# Mutating a minibinder against MraZ

The target is the transcriptional regulator MraZ.

Target sequence: MFQGSHAITMDAKGRMAIPAKYRDTLADACEGRIVVTAHTQDRCLLVYPETEWAEILPKIEALPSFNKAALRAQRLLIGYATTLELDGNGRVLLPPTLRDYANFDKKLMLVGLGKKFELWSEEAWFASIADVDDGDELPQEMLTLSL

Starting binder sequence: SSPREAARLALKIARLRRAIEQYERQYLEKLRNGEDEEAKALAEFLKSARKYLGRMERALRELERQQ

Computed backbone of the complex, before any changes:
Amino acid sequence: MFQGSHAITMDAKGRMAIPAKYRDTLADACEGRIVVTAHTQDRCLLVYPETEWAEILPKIEALPSFNKAALRAQRLLIGYATTLELDGNGRVLLPPTLRDYANFDKKLMLVGLGKKFELWSEEAWFASIADVDDGDELPQEMLTLSL
Amino acid sequence: SSPREAARLALKIARLRRAIEQYERQYLEKLRNGEDEEAKALAEFLKSARKYLGRMERALRELERQQ
Repeated sequence: MFQGSHAITMDAKGRMAIPAKYRDTLADACEGRIVVTAHTQDRCLLVYPETEWAEILPKIEALPSFNKAALRAQRLLIGYATTLELDGNGRVLLPPTLRDYANFDKKLMLVGLGKKFELWSEEAWFASIADVDDGDELPQEMLTLSL
Repeated sequence: SSPREAARLALKIARLRRAIEQYERQYLEKLRNGEDEEAKALAEFLKSARKYLGRMERALRELERQQ
């Protein structure tokens, strides 16, 4: 289970270290292999253990292809998906295409979301946590059902 | 338009302040736990976050002056 926020500095070649606390979990669960891809709603990246991605991929493939939103989700999630392997120092090399998608510079934020992470530029993360959209209220049904 | 912009920016500032306070608490916990590398990274992150907050606060003062 991945949780909390982790400040990370990416080097000039595009390498970043996975937090040490997760390296054994990733080694045991997926031999240090992760899948990184484009988020569909924000200019950030999604990071999955390879084993978790394998469970999700068929569901993405099953989206109705005649629906424009579903097709866009498939293009982003599958089309950008790249399998990476942690090296002996717990680092991965992020492809330029993914770095460009998320507008990465040096300073990043890795955010644990249970079975996956999100990976943001530092500035995009500040903007995201400060964001006040008119539609940013919880649906009433969710509040009721949670009780 | 200009009063709504100032109100929206004030809300963004308030949300970022609360987030910075949460990260400051995390920083102190990492120090207590001896997580020095993570604490160092979080300290640099907090410096950047406070700088970003300062830019937003300056922008709000400018909007309020124009009203």

All structures and effects on binding described here are computed predictions, not laboratory measurements.

## Trial 1

If we mutate the binder's Leu11 to Arg and Tyr23 to Phe, should we expect an improvement?

Prediction: No, expect a large decline. In the starting design, our baseline, Leu11 rests against target Val132, while Tyr23 hydrogen bonds to target Ser5 and Trp125. Arg brings charge to a nonpolar contact, and Phe lacks the hydroxyl for those bonds. Either could matter, but the variant has no reliable pose to inspect.

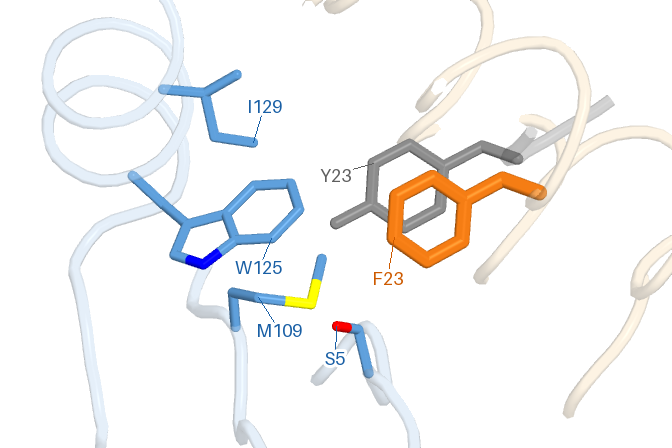
Tyr23 to Phe near target Ser5 and Trp125, with the old side chain gray, the new one orange and target residues blue. These views use one predicted model apiece and draw its polar contacts as dashes; the discussion ignores those that don't recur across predictions.

## Trial 2

Does mutating Lys12 to Val, Ala41 to Met and Phe45 to Asn hurt binding?

Prediction: Yes, it hurts badly. The baseline's Phe45 nestles among target Ala7, Met109, Glu122, Trp125 and Phe126. Lys12 lies against target Ala130 and Val132, and Ala41 only grazes Ala7. Putting a small polar amide into Phe45's largely hydrophobic site is a likely cause, though the mutations are not separated and the variant's placement is uncertain.

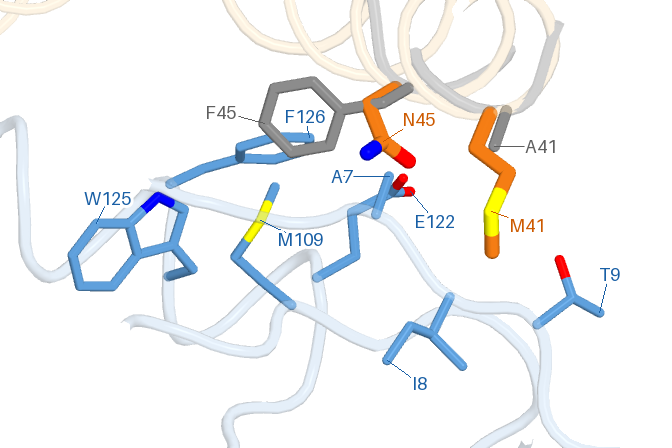
Phe45 to Asn and Ala41 to Met, overlaid on the baseline pose near target Ala7, Met109 and Trp125.

## Trial 3

In the model, do Leu11 to Lys, Ser48 to Tyr and Tyr52 to Phe tighten or loosen the complex?

Prediction: They loosen it greatly. In the baseline, Ser48 hydrogen bonds to target Glu122, and Tyr52 leans on target Glu123 and Phe126. A bulky Tyr48 might crowd this patch, and Lys11 may suit target Val132 less well than Leu does. Without a dependable pose, both remain guesses.

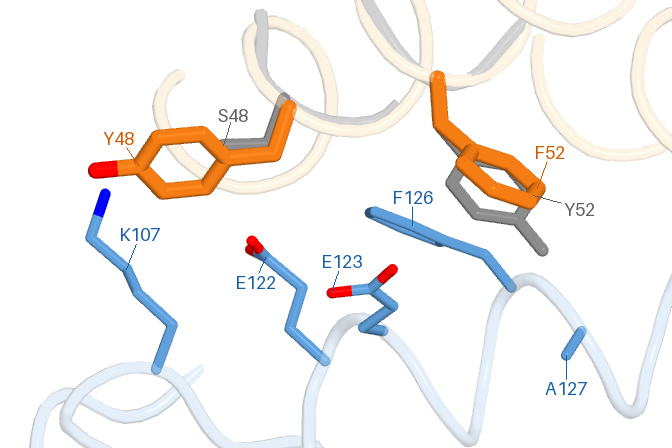
Ser48 to Tyr and Tyr52 to Phe, overlaid on the baseline pose near target Glu122, Glu123 and Phe126.

## Trial 4

Are Leu11 to Phe, Tyr23 to Phe and Phe45 to Lys bad news for binding?

Prediction: Yes, binding suffers severely, and no clear arrangement of the complex emerges. Lys45 would place a charge where a ring meets target Met109, Trp125 and Phe126, and burying charge is usually costly. Removing Tyr23's hydroxyl and enlarging the side chain beside target Val132 may add to the loss.

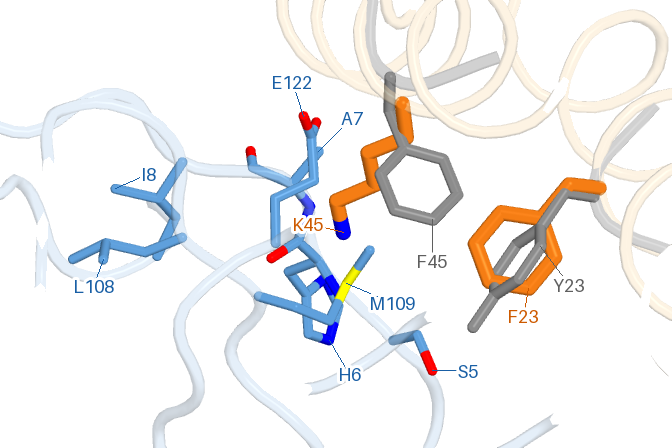
Phe45 to Lys and Tyr23 to Phe, overlaid on the baseline pose near target Ser5, Ala7 and Met109.

## Trial 5

Claim: a variant with Phe45 to Ala, Ser48 to Ala and Ala49 to Ser binds about as well as the baseline. True or false?

Prediction: False; it binds worse. Each of the original residues touches target Phe126. The new contacts are uncertain, but Ala45 probably leaves a gap where the ring sat, Ala48 cannot keep the side-chain hydrogen bond to target Glu122, and Ser49 brings a hydroxyl to a nonpolar surface.

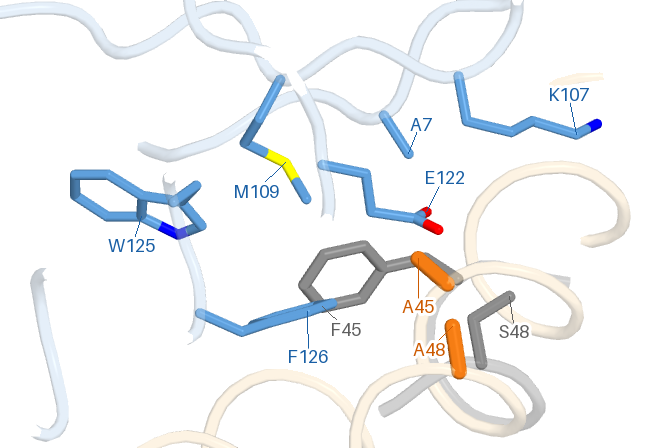
Phe45 to Ala and Ser48 to Ala, with target Met109, Glu122, Trp125 and Phe126.

## Trial 6

Should we expect Lys12 to Arg, Phe45 to Ala and Ser48 to Ala to improve the binder?

Prediction: No, expect a decline. Arg preserves the length and charge of Lys12 fairly well beside target Ala130 and Val132. The alanines, shared with the previous trial, are the likelier culprits because they remove aromatic packing and a hydrogen bond. Again, the binder cannot be placed reliably.

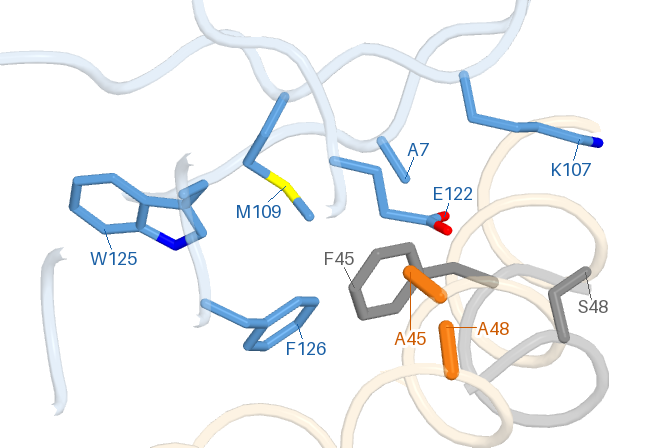
Phe45 to Ala and Ser48 to Ala, with target Ala7, Lys107, Glu122 and Phe126.

## Trial 7

Do Ala19 to Ile, Ser48 to Pro and Tyr52 to Gln hurt binding?

Prediction: Yes, by a wide margin. No trustworthy pose results, so we reason from the baseline. Proline could distort the binder's second helix while giving up the bond to target Glu122. Gln52 offers no ring to target Phe126, and Ile may be too large where Ala19, on the first helix, meets target Ile129.

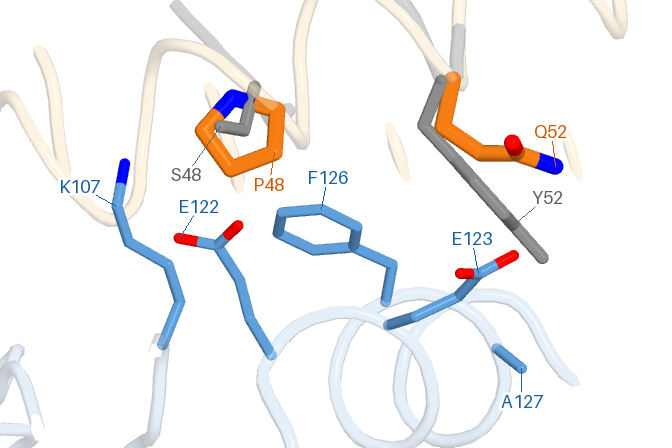
Tyr52 to Gln and Ser48 to Pro, overlaid on the baseline pose near target Glu122, Glu123 and Phe126.

## Trial 8

Do Ser1 to Gln, Lys12 to Arg and Tyr52 to Met tighten or loosen the modelled complex?

Prediction: They loosen it sharply, leaving its geometry in doubt. Ser1 sits at the binder's tip without a consistent target contact, and Arg12 is a conservative change beside target Ala130 and Val132. Flexible Met may be a poor substitute for Tyr52's flat ring against target Glu123 and Phe126.

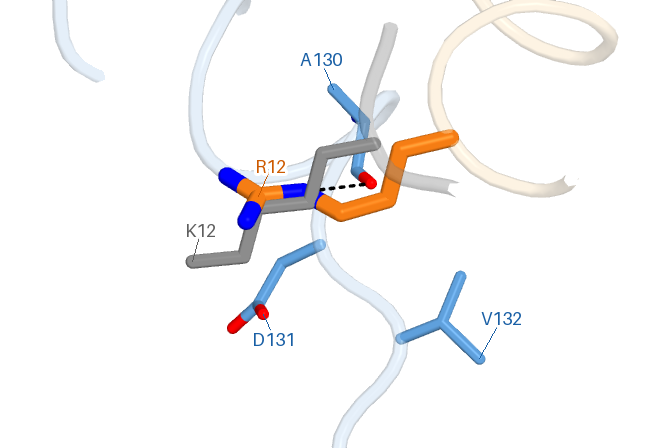
Lys12 to Arg, with target Ala130, Asp131 and Val132.

## Trial 9

Claim: with only Lys12 to Arg and Tyr52 to Met, binding about matches the baseline. True or false?

Prediction: False; binding is worse. The pose is still unreliable, and losing the ring beside target Phe126 remains a plausible cause. Keeping Ser1 makes the drop smaller than in the previous trial, a difference the contacts do not explain.

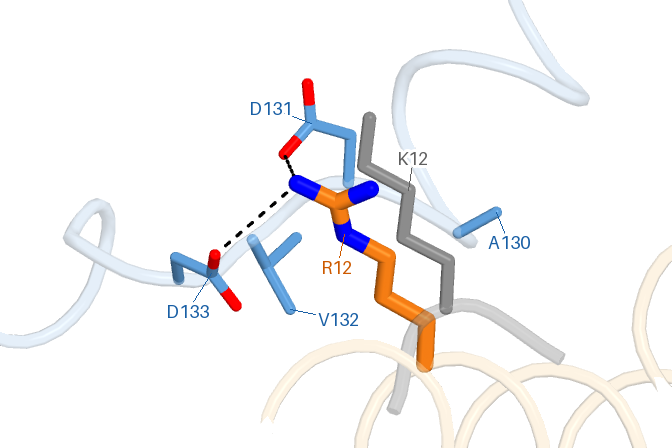
Lys12 to Arg, with target Ala130, Asp131, Val132 and Asp133.

## Trial 10

If we mutate Arg15 to Asn, Leu16 to Phe and Tyr52 to Phe, should we expect an improvement?

Prediction: Yes, expect a large one. Leu16 touches only target Ile129, whereas Phe16 also reaches Phe126 and Ala130. Asn15 gives up Arg's contact with target Val132, but keeps the hydrogen bond to the backbone of Asp131 and adds one to that of Ala130. Phe52 stays against target Phe126, though it no longer touches Glu123 in this model.

Fuller hydrophobic packing and a short amide gripping the backbone could both contribute, but no mutation is tested alone. All three enter the new baseline.

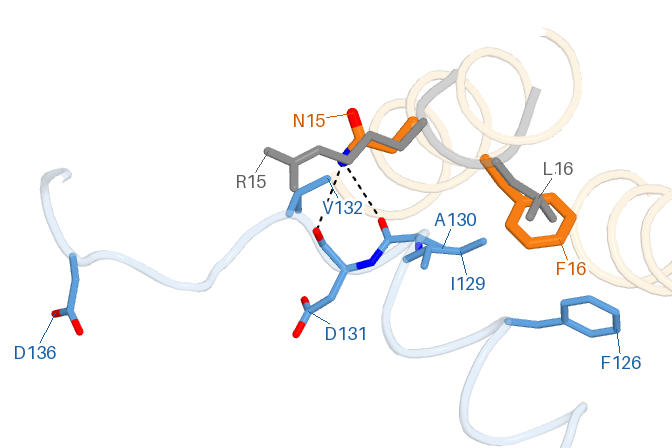
Arg15 to Asn and Leu16 to Phe, with target Phe126, Ile129, Ala130 and Asp131.

## Trial 11

Do Arg8 to Thr, Lys12 to His and Phe45 to Tyr hurt this baseline's binding?

Prediction: Yes, they hurt it greatly. Arg8 now forms a salt bridge with target Asp131, which Thr cannot make, and His may fit less well than Lys against target Ala130 and Val132. Tyr45 keeps a ring but adds a hydroxyl to a mostly nonpolar site. The modelled complex is too uncertain to distinguish these explanations.

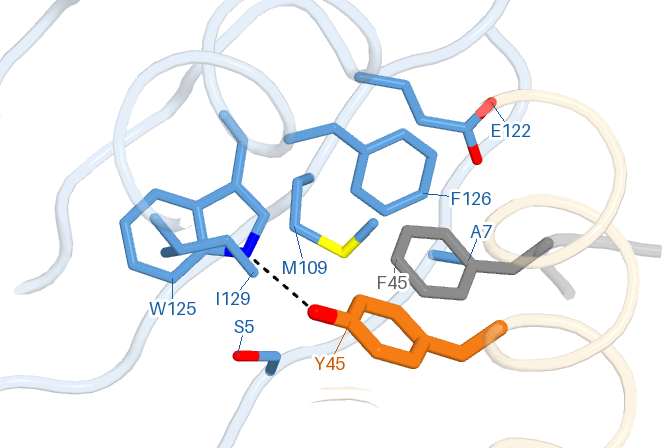
Phe45 to Tyr, with target Met109, Glu122, Trp125 and Phe126.

## Trial 12

In the model, do Arg8 to His and Phe16 to Trp tighten or loosen the complex?

Prediction: They loosen it drastically, and the binder finds no convincing position. Trp may be too bulky for Phe16's place against target Phe126, Ile129 and Ala130. His, shorter than Arg and mostly neutral, is also unlikely to maintain the salt bridge to target Asp131.

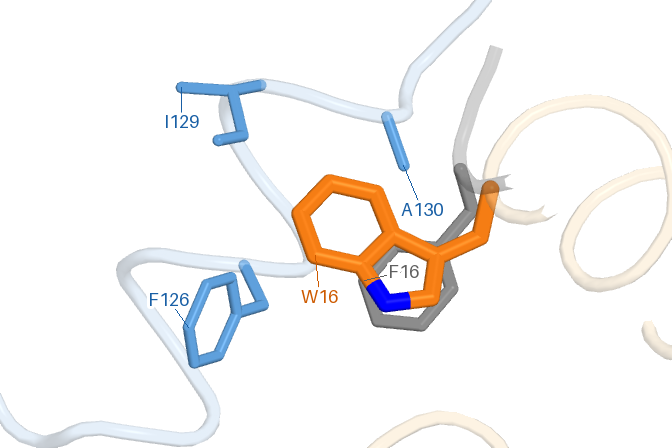
Phe16 to Trp, with target Phe126, Ile129 and Ala130.

## Trial 13

Is it bad news for binding to mutate Phe16 to Ile and Phe45 to Tyr?

Prediction: Yes, binding suffers heavily. Both baseline rings contact target Phe126. Branched Ile may not span the surface that Phe16 covers, and Tyr45 may pay a price for burying its hydroxyl. The new contacts are unresolved, so the blame cannot be divided.

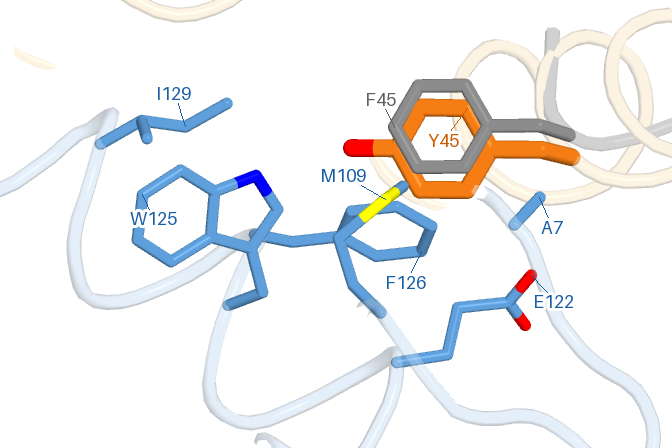
Phe45 to Tyr, with target Ala7, Met109, Trp125 and Phe126.

## Trial 14

Claim: Lys12 to Phe, Tyr23 to Trp and Phe52 to Ile leave binding about the same. True or false?

Prediction: False; the variant binds far worse, with no well-defined pose. Trp probably cannot reproduce Tyr23's hydrogen bonds to target Ser5 and Trp125. Ile52 removes a ring from beside target Phe126, and Phe12 puts a rigid group where flexible Lys lies along target Ala130 and Val132.

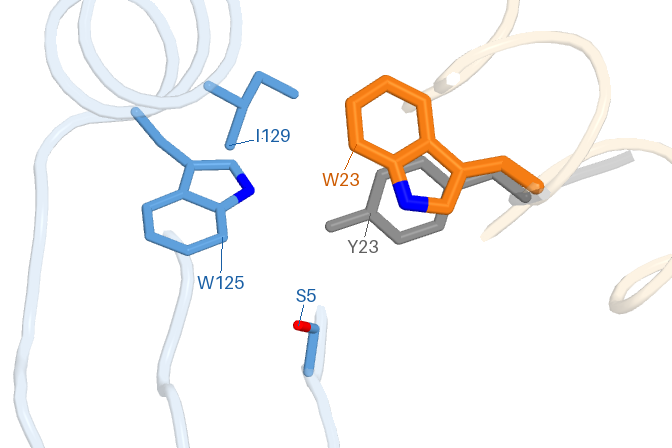
Tyr23 to Trp, overlaid on the baseline pose near target Ser5, Trp125 and Ile129.

## Trial 15

Should we expect Ser2 to Ile and Ser48 to His to improve the binder?

Prediction: Yes, expect an improvement. Like Ser, His48 hydrogen bonds to target Glu122 and touches Phe126, but it also presses against target Lys107 and Glu122. Binder position 2 has no stable target contact before or after. His48's added packing is therefore the likelier explanation, although it is not isolated. Both mutations join the baseline.

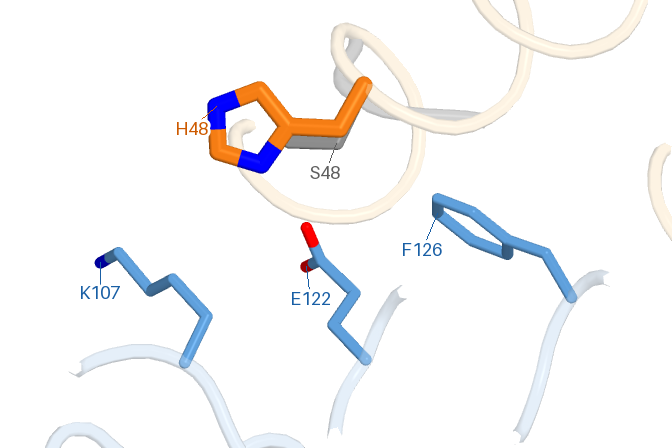
Ser48 to His, with target Lys107, Glu122 and Phe126.

## Trial 16

Does mutating Glu44 to Ile and Phe45 to Lys hurt binding?

Prediction: Yes, severely. The baseline's Glu44 forms a salt bridge with target Lys107, which Ile cannot replace. Lys45 again brings charge toward target Met109, Trp125 and Phe126. The variant cannot be positioned with confidence, plausibly because it sacrifices both charge pairing and hydrophobic packing.

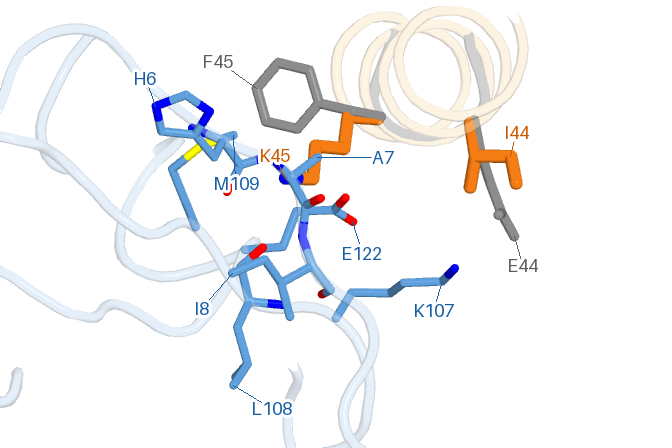
Phe45 to Lys and Glu44 to Ile, overlaid on the baseline pose near target Lys107, Met109 and Glu122.

## Trial 17

Do Arg8 to Ser and Ala49 to Gln tighten or loosen the modelled complex?

Prediction: They loosen it a great deal. Ser lacks the reach and charge for Arg8's salt bridge to target Asp131. Ala49 sits directly against target Phe126, where a longer polar Gln may not fit. With no credible pose, that crowding remains an inference.

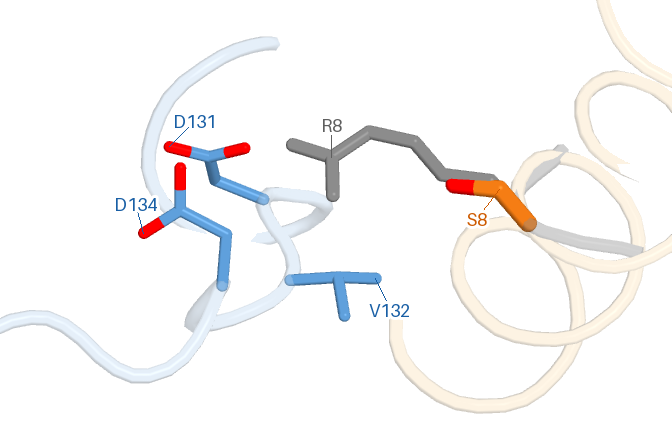
Arg8 to Ser, overlaid on the baseline pose near target Asp131, Val132 and Asp134.

## Trial 18

Are Leu11 to Arg, Lys12 to Arg and Phe45 to Leu bad news for binding?

Prediction: Yes, binding suffers. Arg12 keeps its contact with target Ala130 and gains a salt bridge to Asp131, but Arg11 loses Leu's contact with target Val132. Leu45 still touches target Met109 and Phe126, yet no longer reaches Glu122 or Trp125. Elsewhere, binder Asn15 loses its hydrogen bond to the backbone of target Asp131, and Tyr23 stops packing against target Ser5. These losses appear to outweigh the new charge pair.

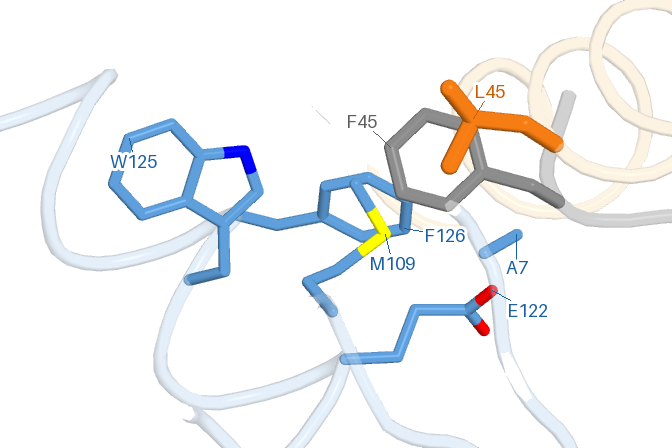
Phe45 to Leu, with target Met109, Glu122, Trp125 and Phe126.

## What MraZ wants from a binder

The best design is the baseline from Trial 15, predicted to bind far better than the start. It carries Ser2 to Ile, Arg15 to Asn, Leu16 to Phe, Ser48 to His and Tyr52 to Phe, and its interface is modelled with confidence.

Final binder sequence: SIPREAARLALKIANFRRAIEQYERQYLEKLRNGEDEEAKALAEFLKHARKFLGRMERALRELERQQ

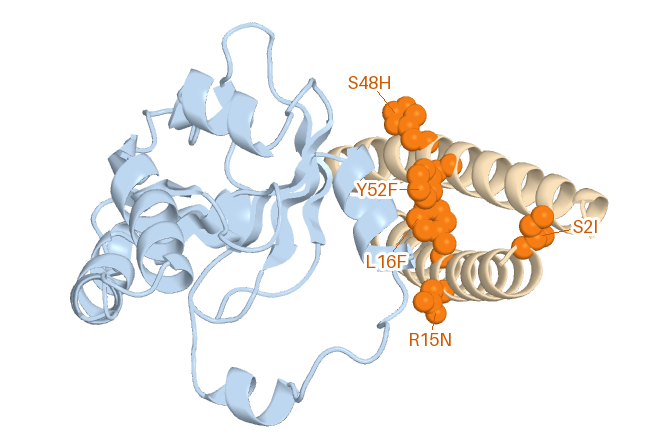
The final complex, with the target pale blue, the binder pale orange and side chains that differ from the start as orange spheres.

The predictions favor a hydrophobic cluster around target Phe126, built from the binder's Phe16, Phe45 and Phe52 and a small Ala49. Phe16 extends this cluster to target Ile129 and Ala130, and Phe45 to target Met109 and Trp125. Binder Leu11, Ala19 and Met56 add nonpolar contacts with target Val132, Ile129 and Ala130, respectively.

Around that core, the favored polar residues have specific partners: Asn15 bonds to the target backbone at Ala130 and Asp131, Tyr23 to target Ser5 and Trp125, and His48 to target Glu122. Binder Arg8, Glu44 and Arg55 pair with the opposite charges of target Asp131, Lys107 and Glu123.

The predictions argue against replacing Phe45, even with Tyr or Leu, and against Trp or Ile at position 16, a nonaromatic residue at 52, or giving up Arg8, Leu11 or Tyr23. Because every trial combines mutations, these preferences are inferred from patterns across variants and are not established for any single position.